# Side-chain substitutions in a minibinder against carp Mediator subunit 21

The target was subunit 21 of the Mediator of RNA polymerase II transcription from the common carp, Cyprinus carpio; the sequence used may represent only one domain of the protein. The binding site was a long, mostly helical surface with aliphatic side chains interspersed among polar and charged ones.

Target sequence: MFSCVPLEYAQLFAALIARTAKDVDVLIDSLPSEESTAALQAASLRQLEEENQEAAARLEEVVYRGDMLLEKIQSALADIAQSQLRTRSGAPSQPLNKCFGWF

The starting design, an 85-residue minibinder, laid two helices along this surface.

Starting sequence: LKELIAEVIQIRQELADSLAEHIRLKARVEAFLAATKSSKDKARNRKVIRMIDDNIAFILTLLETYGNVQQILETQLAIMEAQAN

Predicted structure:
Amino acid sequence: MFSCVPLEYAQLFAALIARTAKDVDVLIDSLPSEESTAALQAASLRQLEEENQEAAARLEEVVYRGDMLLEKIQSALADIAQSQLRTRSGAPSQPLNKCFGWF
Amino acid sequence: LKELIAEVIQIRQELADSLAEHIRLKARVEAFLAATKSSKDKARNRKVIRMIDDNIAFILTLLETYGNVQQILETQLAIMEAQAN
């Protein structure tokens, strides 16, 4: 005499076993499933988080190079404006950073 | 000045590529969220989506900024070329 496992649990175990008989070959691509184990769901979420971190890192690199480029541009425009004003008036010019002041 | 314009164009292209990458990633996370049953995992997925949306908004702002910078540089170049003649 032993306590019965509730019928719901037996059906869940049988469904899991029967379902995996076909899905073993496709397990890599079918992760978002209510029958997935907690480990499979955690691995899928970790993969998506990792891909987000990699995309953000690539973006951060582009931003860094862009920031350096903007400094070069600001410097070049300031030199051009100073040279033009010196030729015309000889007075010190105001910096051009109003054009880029919101960077 | 021509080389700076070329660098801006390259940065704009890289930002557009990053935008496409973030949009594709968001779609994948949204599909995973729709299939997820756990409220704990749903909350983590929504956090990831918010981070991606923040980056998308940031990239769009940067694309607008560098577009304006490119126009400024092209205008300045045209002025300098006219003065050289």

None of the binders was made or assayed, and all structures and effects on binding are predictions. Each candidate carried one substitution and was compared with the reference, the best design up to that point.

## The surface around target Leu48 and Asn52

The first candidate changed binder Ile52 to Leu on the second helix, where isoleucine only grazed target Asn52. Predicted affinity was essentially unchanged, and the starting design remained the reference. Leucine rested more fully against Asn52, but closer contact with this polar side chain apparently offered little.

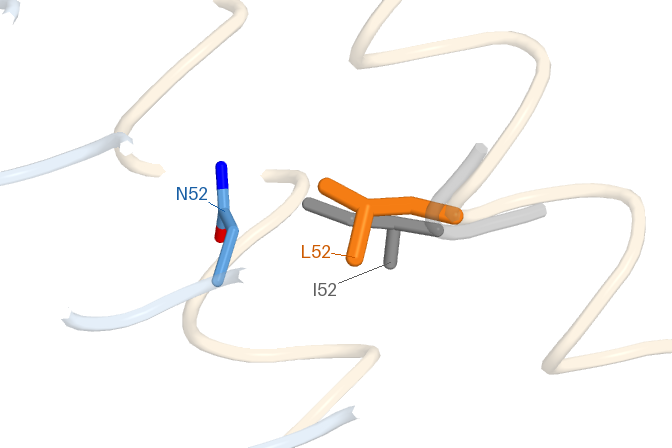
Binder Ile52 to Leu, with the old side chain in gray, the new one in orange and target Asn52 in blue. Only one of the repeated predictions is pictured each time, with dashes for its possible hydrogen bonds; the description keeps to bonds found in a majority of the models.

One helical turn away, binder Val48, which lay against target Glu49 and Asn52, was changed to Leu. The result was a predicted gain, and this candidate became the reference. Leucine kept those contacts and also reached target Leu48, suggesting that the longer side chain buried hydrophobic surface beyond the reach of valine.

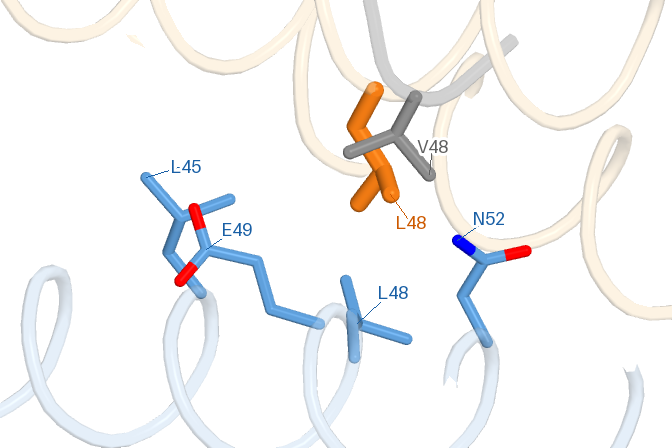
Binder Val48 to Leu, shown with target Leu45, Leu48, Glu49 and Asn52.

Binder Asn45 to Tyr replaced a residue in marginal contact with target Leu45. Predicted affinity held level, and the substitution was not kept. The tyrosine settled against Leu45 while binder Phe32 lost contact with target Gln41 and Leu45, so one ring may simply have taken over surface from the other.

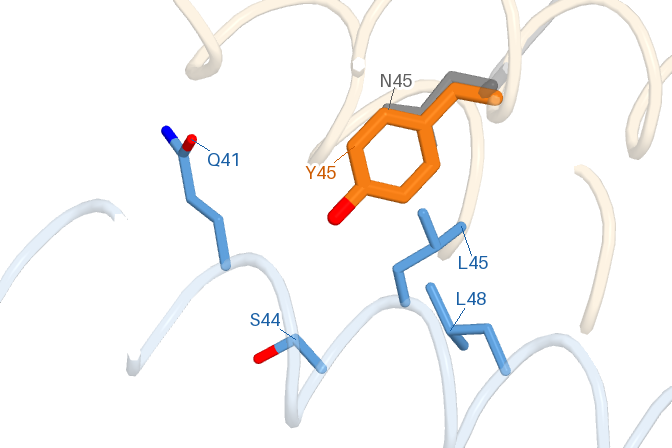
Binder Asn45 to Tyr, shown with target Gln41, Ser44, Leu45 and Leu48.

## The edge at target Gln41 and Ser44

On the first helix, binder Phe32 to Asn removed a ring that had covered target Gln41, Ser44, Leu45 and Leu48. Predicted affinity increased, and the new reference carried Asn32 together with Leu48. Asparagine retained the contact with target Leu48 and formed a hydrogen bond to Ser44. A compact polar group probably suited this partly polar edge better than a phenyl ring, even though it covered less of the target.

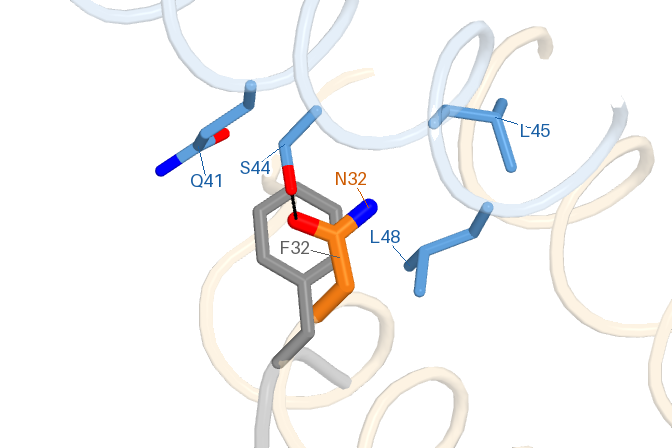
Binder Phe32 to Asn beside target Gln41, Ser44, Leu45 and Leu48.

Binder Asn32, with its bond to target Ser44 and its contact with target Leu48, was then changed to His. There was no appreciable predicted change, so asparagine stayed. Histidine bonded to the backbone of target Gln41 and lay against Gln41, Leu45 and Leu48, which suggested that a different polar arrangement could serve equally well.

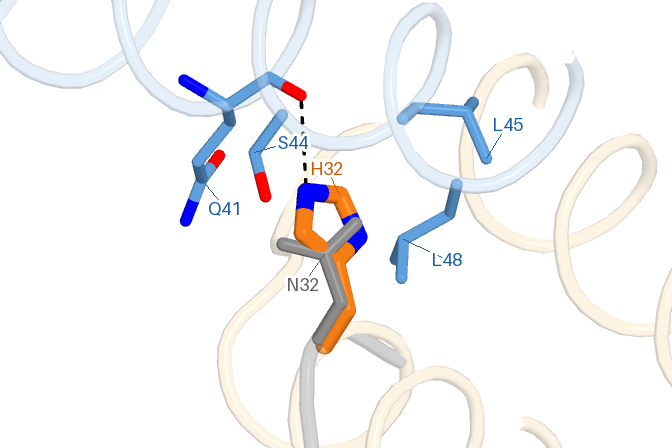
Binder Asn32 to His beside target Gln41, Ser44, Leu45 and Leu48.

## The face opposite target Asn52 and its surroundings

Binder Ala16 to Ser altered a first-helix position with no persistent target contact. Predicted affinity stayed about the same, and the reference was retained. Serine did not engage the target either, presumably leaving its hydroxyl without a partner across the interface.

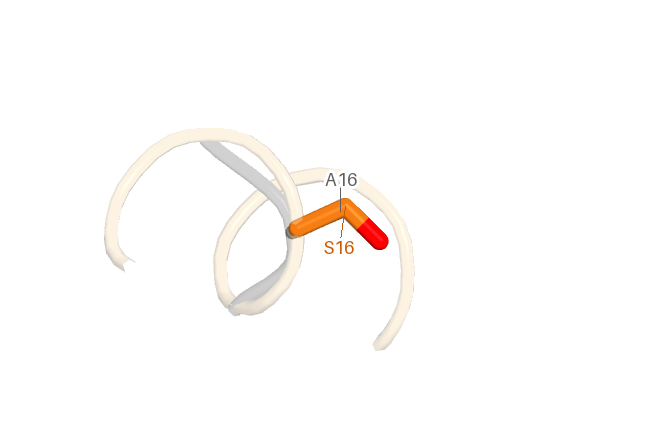
Binder Ala16 to Ser, with the old binder laid onto the new pose and no target residue near enough to draw.

The next candidate changed binder Leu25, which rested on target Glu51 and Asn52, to Met. It produced neither a predicted gain nor a loss and was set aside. Methionine extended the contact to target Ala55. Elsewhere, binder Lys37 formed a salt bridge with target Glu34 and binder His22 lost contact with target Leu59, changes that may have offset one another.

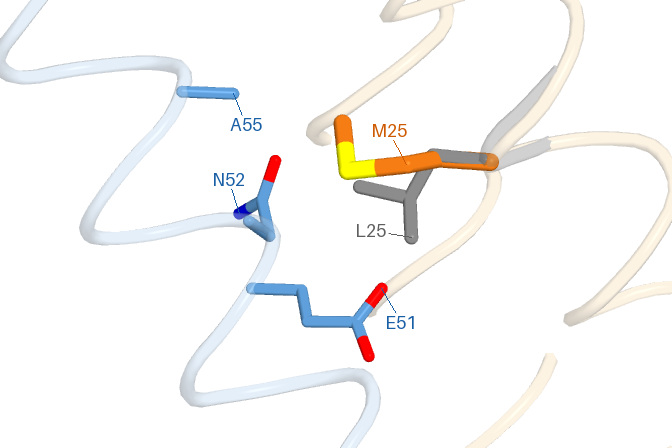
Binder Leu25 to Met near target Glu51, Asn52 and Ala55, with the old binder laid onto the new pose.

Binder Ala43 to Lys placed a positive charge at a second-helix position that made no steady contact with the target. The predicted effect was neutral, and alanine was kept. Despite its length, lysine found no lasting partner, which probably accounted for the result.

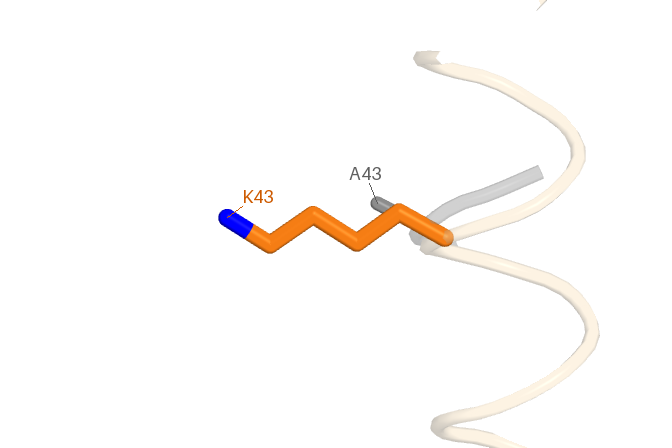
Binder Ala43 to Lys, with no target residue near enough to draw.

Binder Leu48 to His replaced the side chain lying across target Leu48, Glu49 and Asn52. A large predicted loss followed, and leucine remained in the reference. Histidine formed hydrogen bonds to Glu49 and Asn52 and still leaned on Glu49, but no longer packed against target Leu48. Valine had also lacked that contact, so both comparisons pointed to the value of pairing the leucines. The new hydrogen bonds may also have failed to repay the cost of removing water from a polar ring.

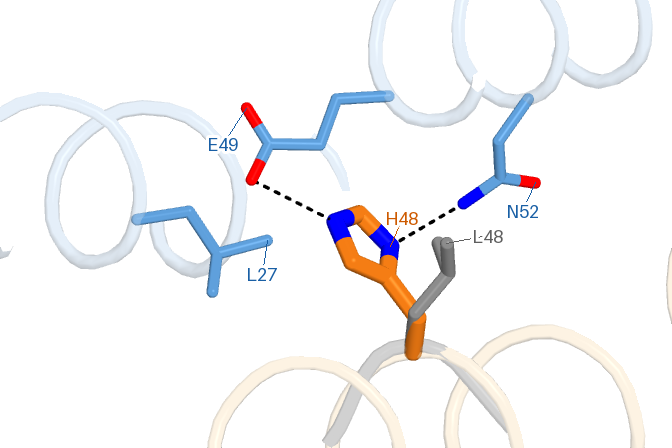
Binder Leu48 to His near target Leu27, Glu49 and Asn52, with the old binder laid onto the new pose.

Binder Met51, which only brushed target Asn52, was changed to Glu. Predicted affinity showed no clear shift, and methionine was retained. Glutamate formed a hydrogen bond to Asn52, while the bond between binder Asn32 and target Ser44 disappeared. Either these changes cancelled or neither bond contributed much.

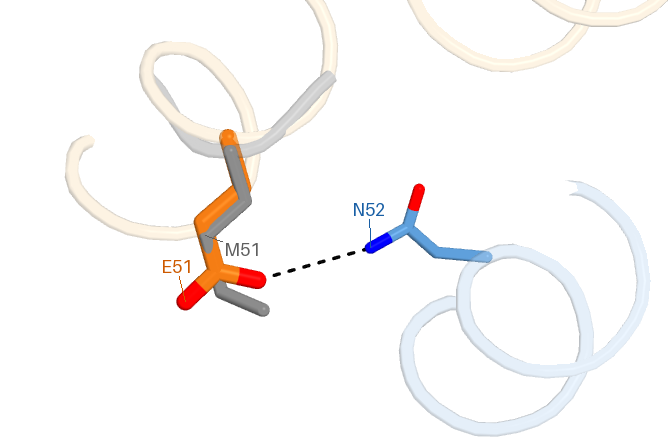
Binder Met51 to Glu opposite target Asn52.

Binder Met51 to Ala removed most of the same side chain at the fringe of target Asn52. This too was neutral in predicted affinity and was not carried forward. Alanine touched Asn52 just as lightly, implying that the bulk of methionine had added little.

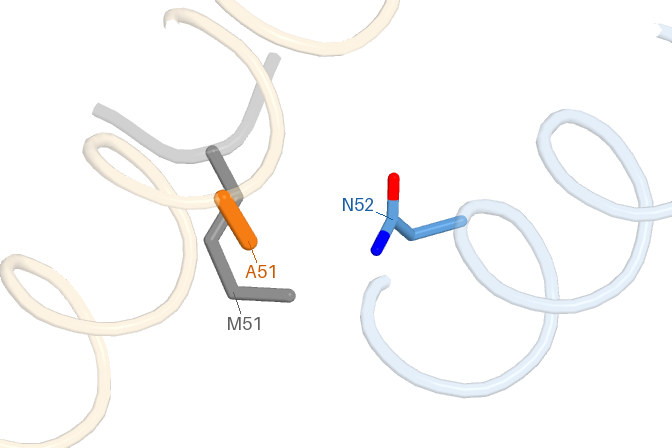
Binder Met51 to Ala opposite target Asn52.

Binder Met51 to Asn put a short amide where methionine had skimmed target Asn52. The candidate matched the reference in predicted affinity without replacing it. The amide formed a hydrogen bond to Asn52, this time with no accompanying loss elsewhere. Such a bond was probably worth little more than the bonds to water that it displaced.

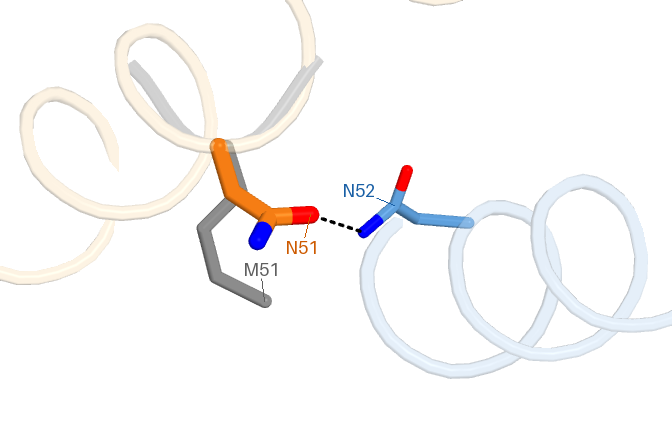
Binder Met51 to Asn opposite target Asn52.

Binder Met51 to His introduced a ring at this point of slight contact with target Asn52. Again predicted affinity did not move appreciably, and the reference stood. Histidine barely reached Asn52, consistent with a peripheral position that was indifferent to the sizes and polarities tried.

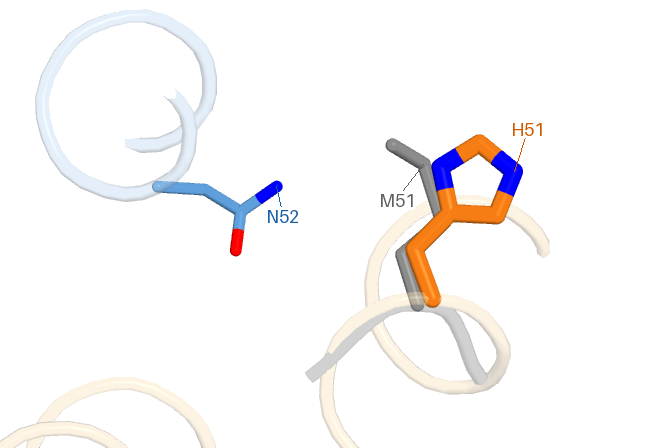
Binder Met51 to His opposite target Asn52.

## The patch around target Leu45

Binder Asn32 to Tyr replaced the amide that bonded to target Ser44 and touched target Leu48. Predicted affinity decreased, so asparagine was kept. Tyrosine covered target Gln41, Ser44, Leu45 and Leu48, as phenylalanine had, and bonded to the Gln41 backbone; farther along, binder Val69 lost contact with target Ile73. Histidine had made a similar backbone bond without penalty, so the likelier difficulty was the larger, more hydrophobic ring shared by tyrosine and phenylalanine.

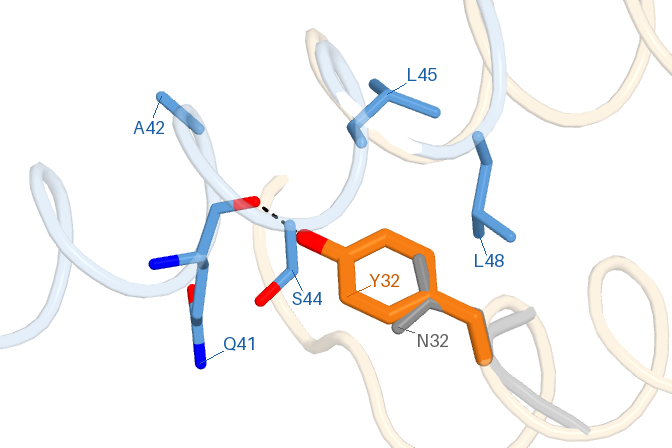
Binder Asn32 to Tyr near target Gln41, Ala42, Ser44, Leu45 and Leu48, with the old binder laid onto the new pose.

Binder Asn45, which in the current reference sat against target Leu45, was changed to Leu. No predicted gain or loss emerged, and the substitution was dropped. The new side chain met the same target leucine. The contacts did not explain why this more hydrophobic pairing brought no benefit.

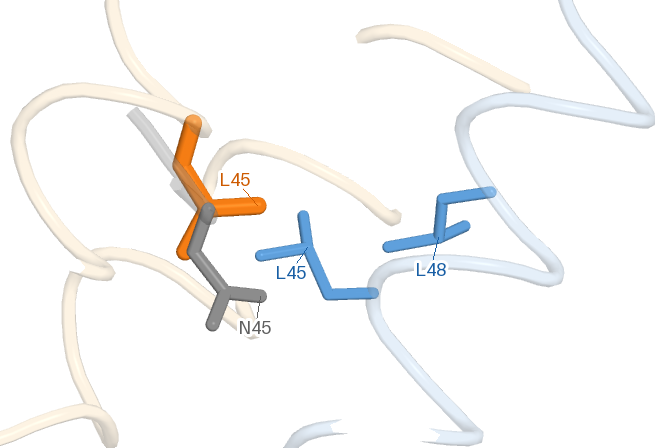
Binder Asn45 to Leu, shown with target Leu45 and Leu48.

## The stretch from target Leu69 to Leu77

At the opposite end of the interface, binder Ile72 to Leu altered a residue in glancing contact with target Leu77 and Trp102. Predicted affinity was comparable, and isoleucine stayed. Leucine grazed only Leu77, and binder Val69 lost contact with target Ile73. That contact therefore seemed dispensable, making it a less likely cause of the predicted loss with binder Tyr32.

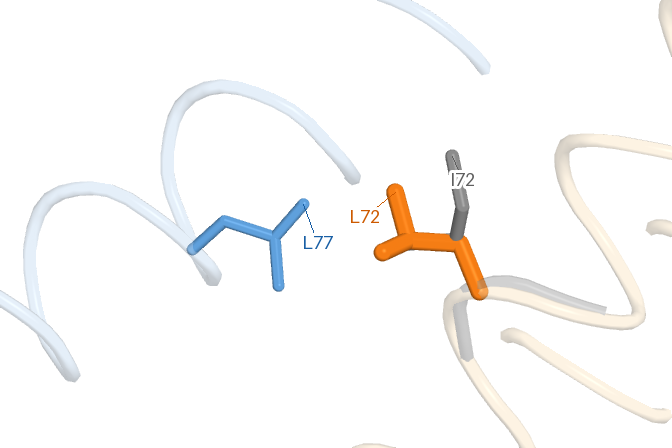
Binder Ile72 to Leu near target Leu77, with the old binder laid onto the new pose.

Binder Leu4 to Met lengthened a first-helix side chain that lay on target Lys72 and Ile73. The substitution left predicted affinity much as it was and was not adopted. Methionine kept those contacts and reached target Ala76, but its greater flexibility may have cancelled any benefit.

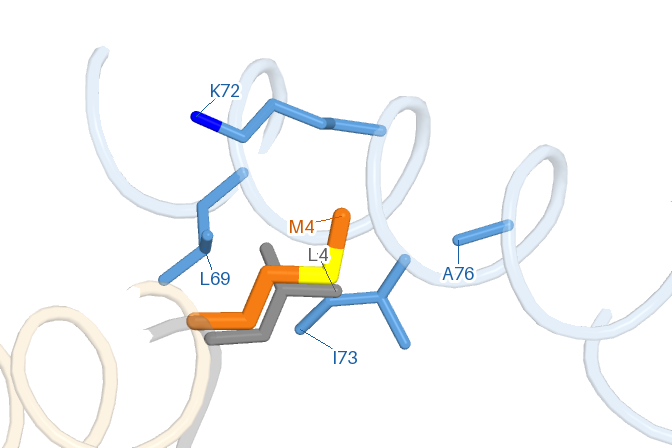
Binder Leu4 to Met, shown with target Leu69, Lys72, Ile73 and Ala76.

Binder Glu7 to Gln neutralized a residue that touched target Leu69 and formed a salt bridge with target Lys72. Predicted affinity was effectively the same, leaving the reference in place. Glutamine stayed against Leu69, but the salt bridge disappeared, as did the contact between binder Leu4 and Lys72. The charge pair probably contributed little, as is common for salt bridges open to water.

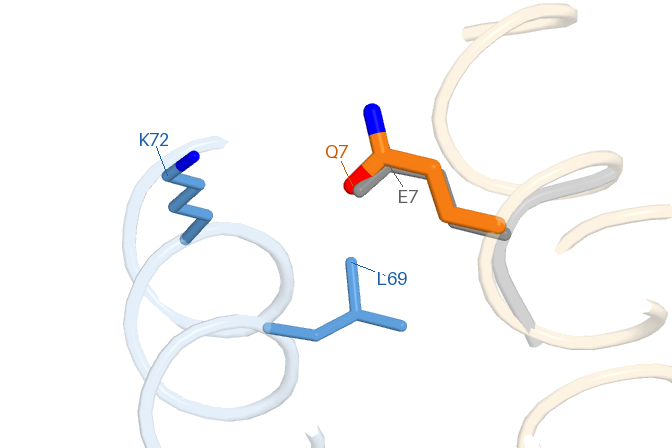
Binder Glu7 to Gln, shown with target Leu69 and Lys72.

## The interface as a whole

The best design combined binder Val48 to Leu with Phe32 to Asn and showed a large predicted gain over the start. Its interface was modelled with confidence.

Final sequence: LKELIAEVIQIRQELADSLAEHIRLKARVEANLAATKSSKDKARNRKLIRMIDDNIAFILTLLETYGNVQQILETQLAIMEAQAN

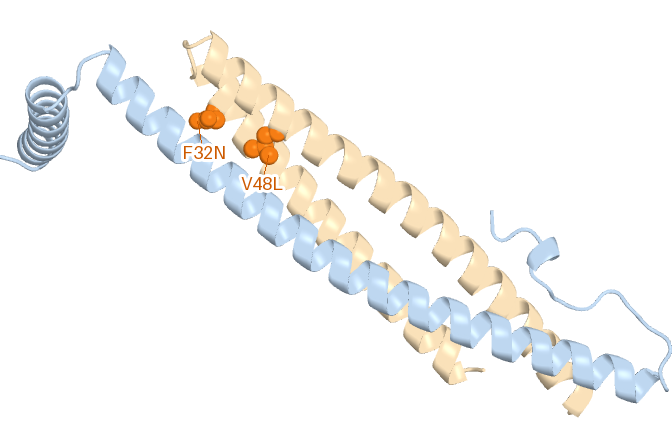
The whole final complex, with the target in pale blue, the binder in pale orange and the side chains from Phe32 to Asn and Val48 to Leu as orange spheres.

The predictions favored a binder whose two helices covered the target's long aliphatic stripe. On the first helix, binder Leu4, Val8, Ile11, Leu15 and Val29 met target Ile73, Leu69, Val62 and Leu48. On the second, binder Phe58, Ile59, Tyr66, Val69 and Leu73 met target Val63, Leu59, Leu70, Ile73 and Leu77, and Tyr66 also bonded to the backbone of target Gly66. Binder Glu7, Glu14, Glu21, Arg28 and Arg44 formed salt bridges with target Lys72, Arg65, Arg58, Glu51 and Glu49, respectively. Most of these positions were never varied, so their roles were inferred from the modelled structure alone.

The clearest predicted preferences lay at binder positions 48 and 32. Position 48 favored an aliphatic side chain long enough to reach target Leu48, with leucine preferred to valine and strongly preferred to histidine. Position 32 favored a polar residue of modest size, asparagine or histidine, over phenylalanine or tyrosine. The substitutions tried at binder positions 4, 7, 16, 25, 43, 45, 51, 52 and 72 were tolerated without predicted benefit. The predictions thus argued against bulky aromatic rings beside target Ser44, and against trading hydrophobic contact with target Leu48 for hydrogen bonds to its neighbors.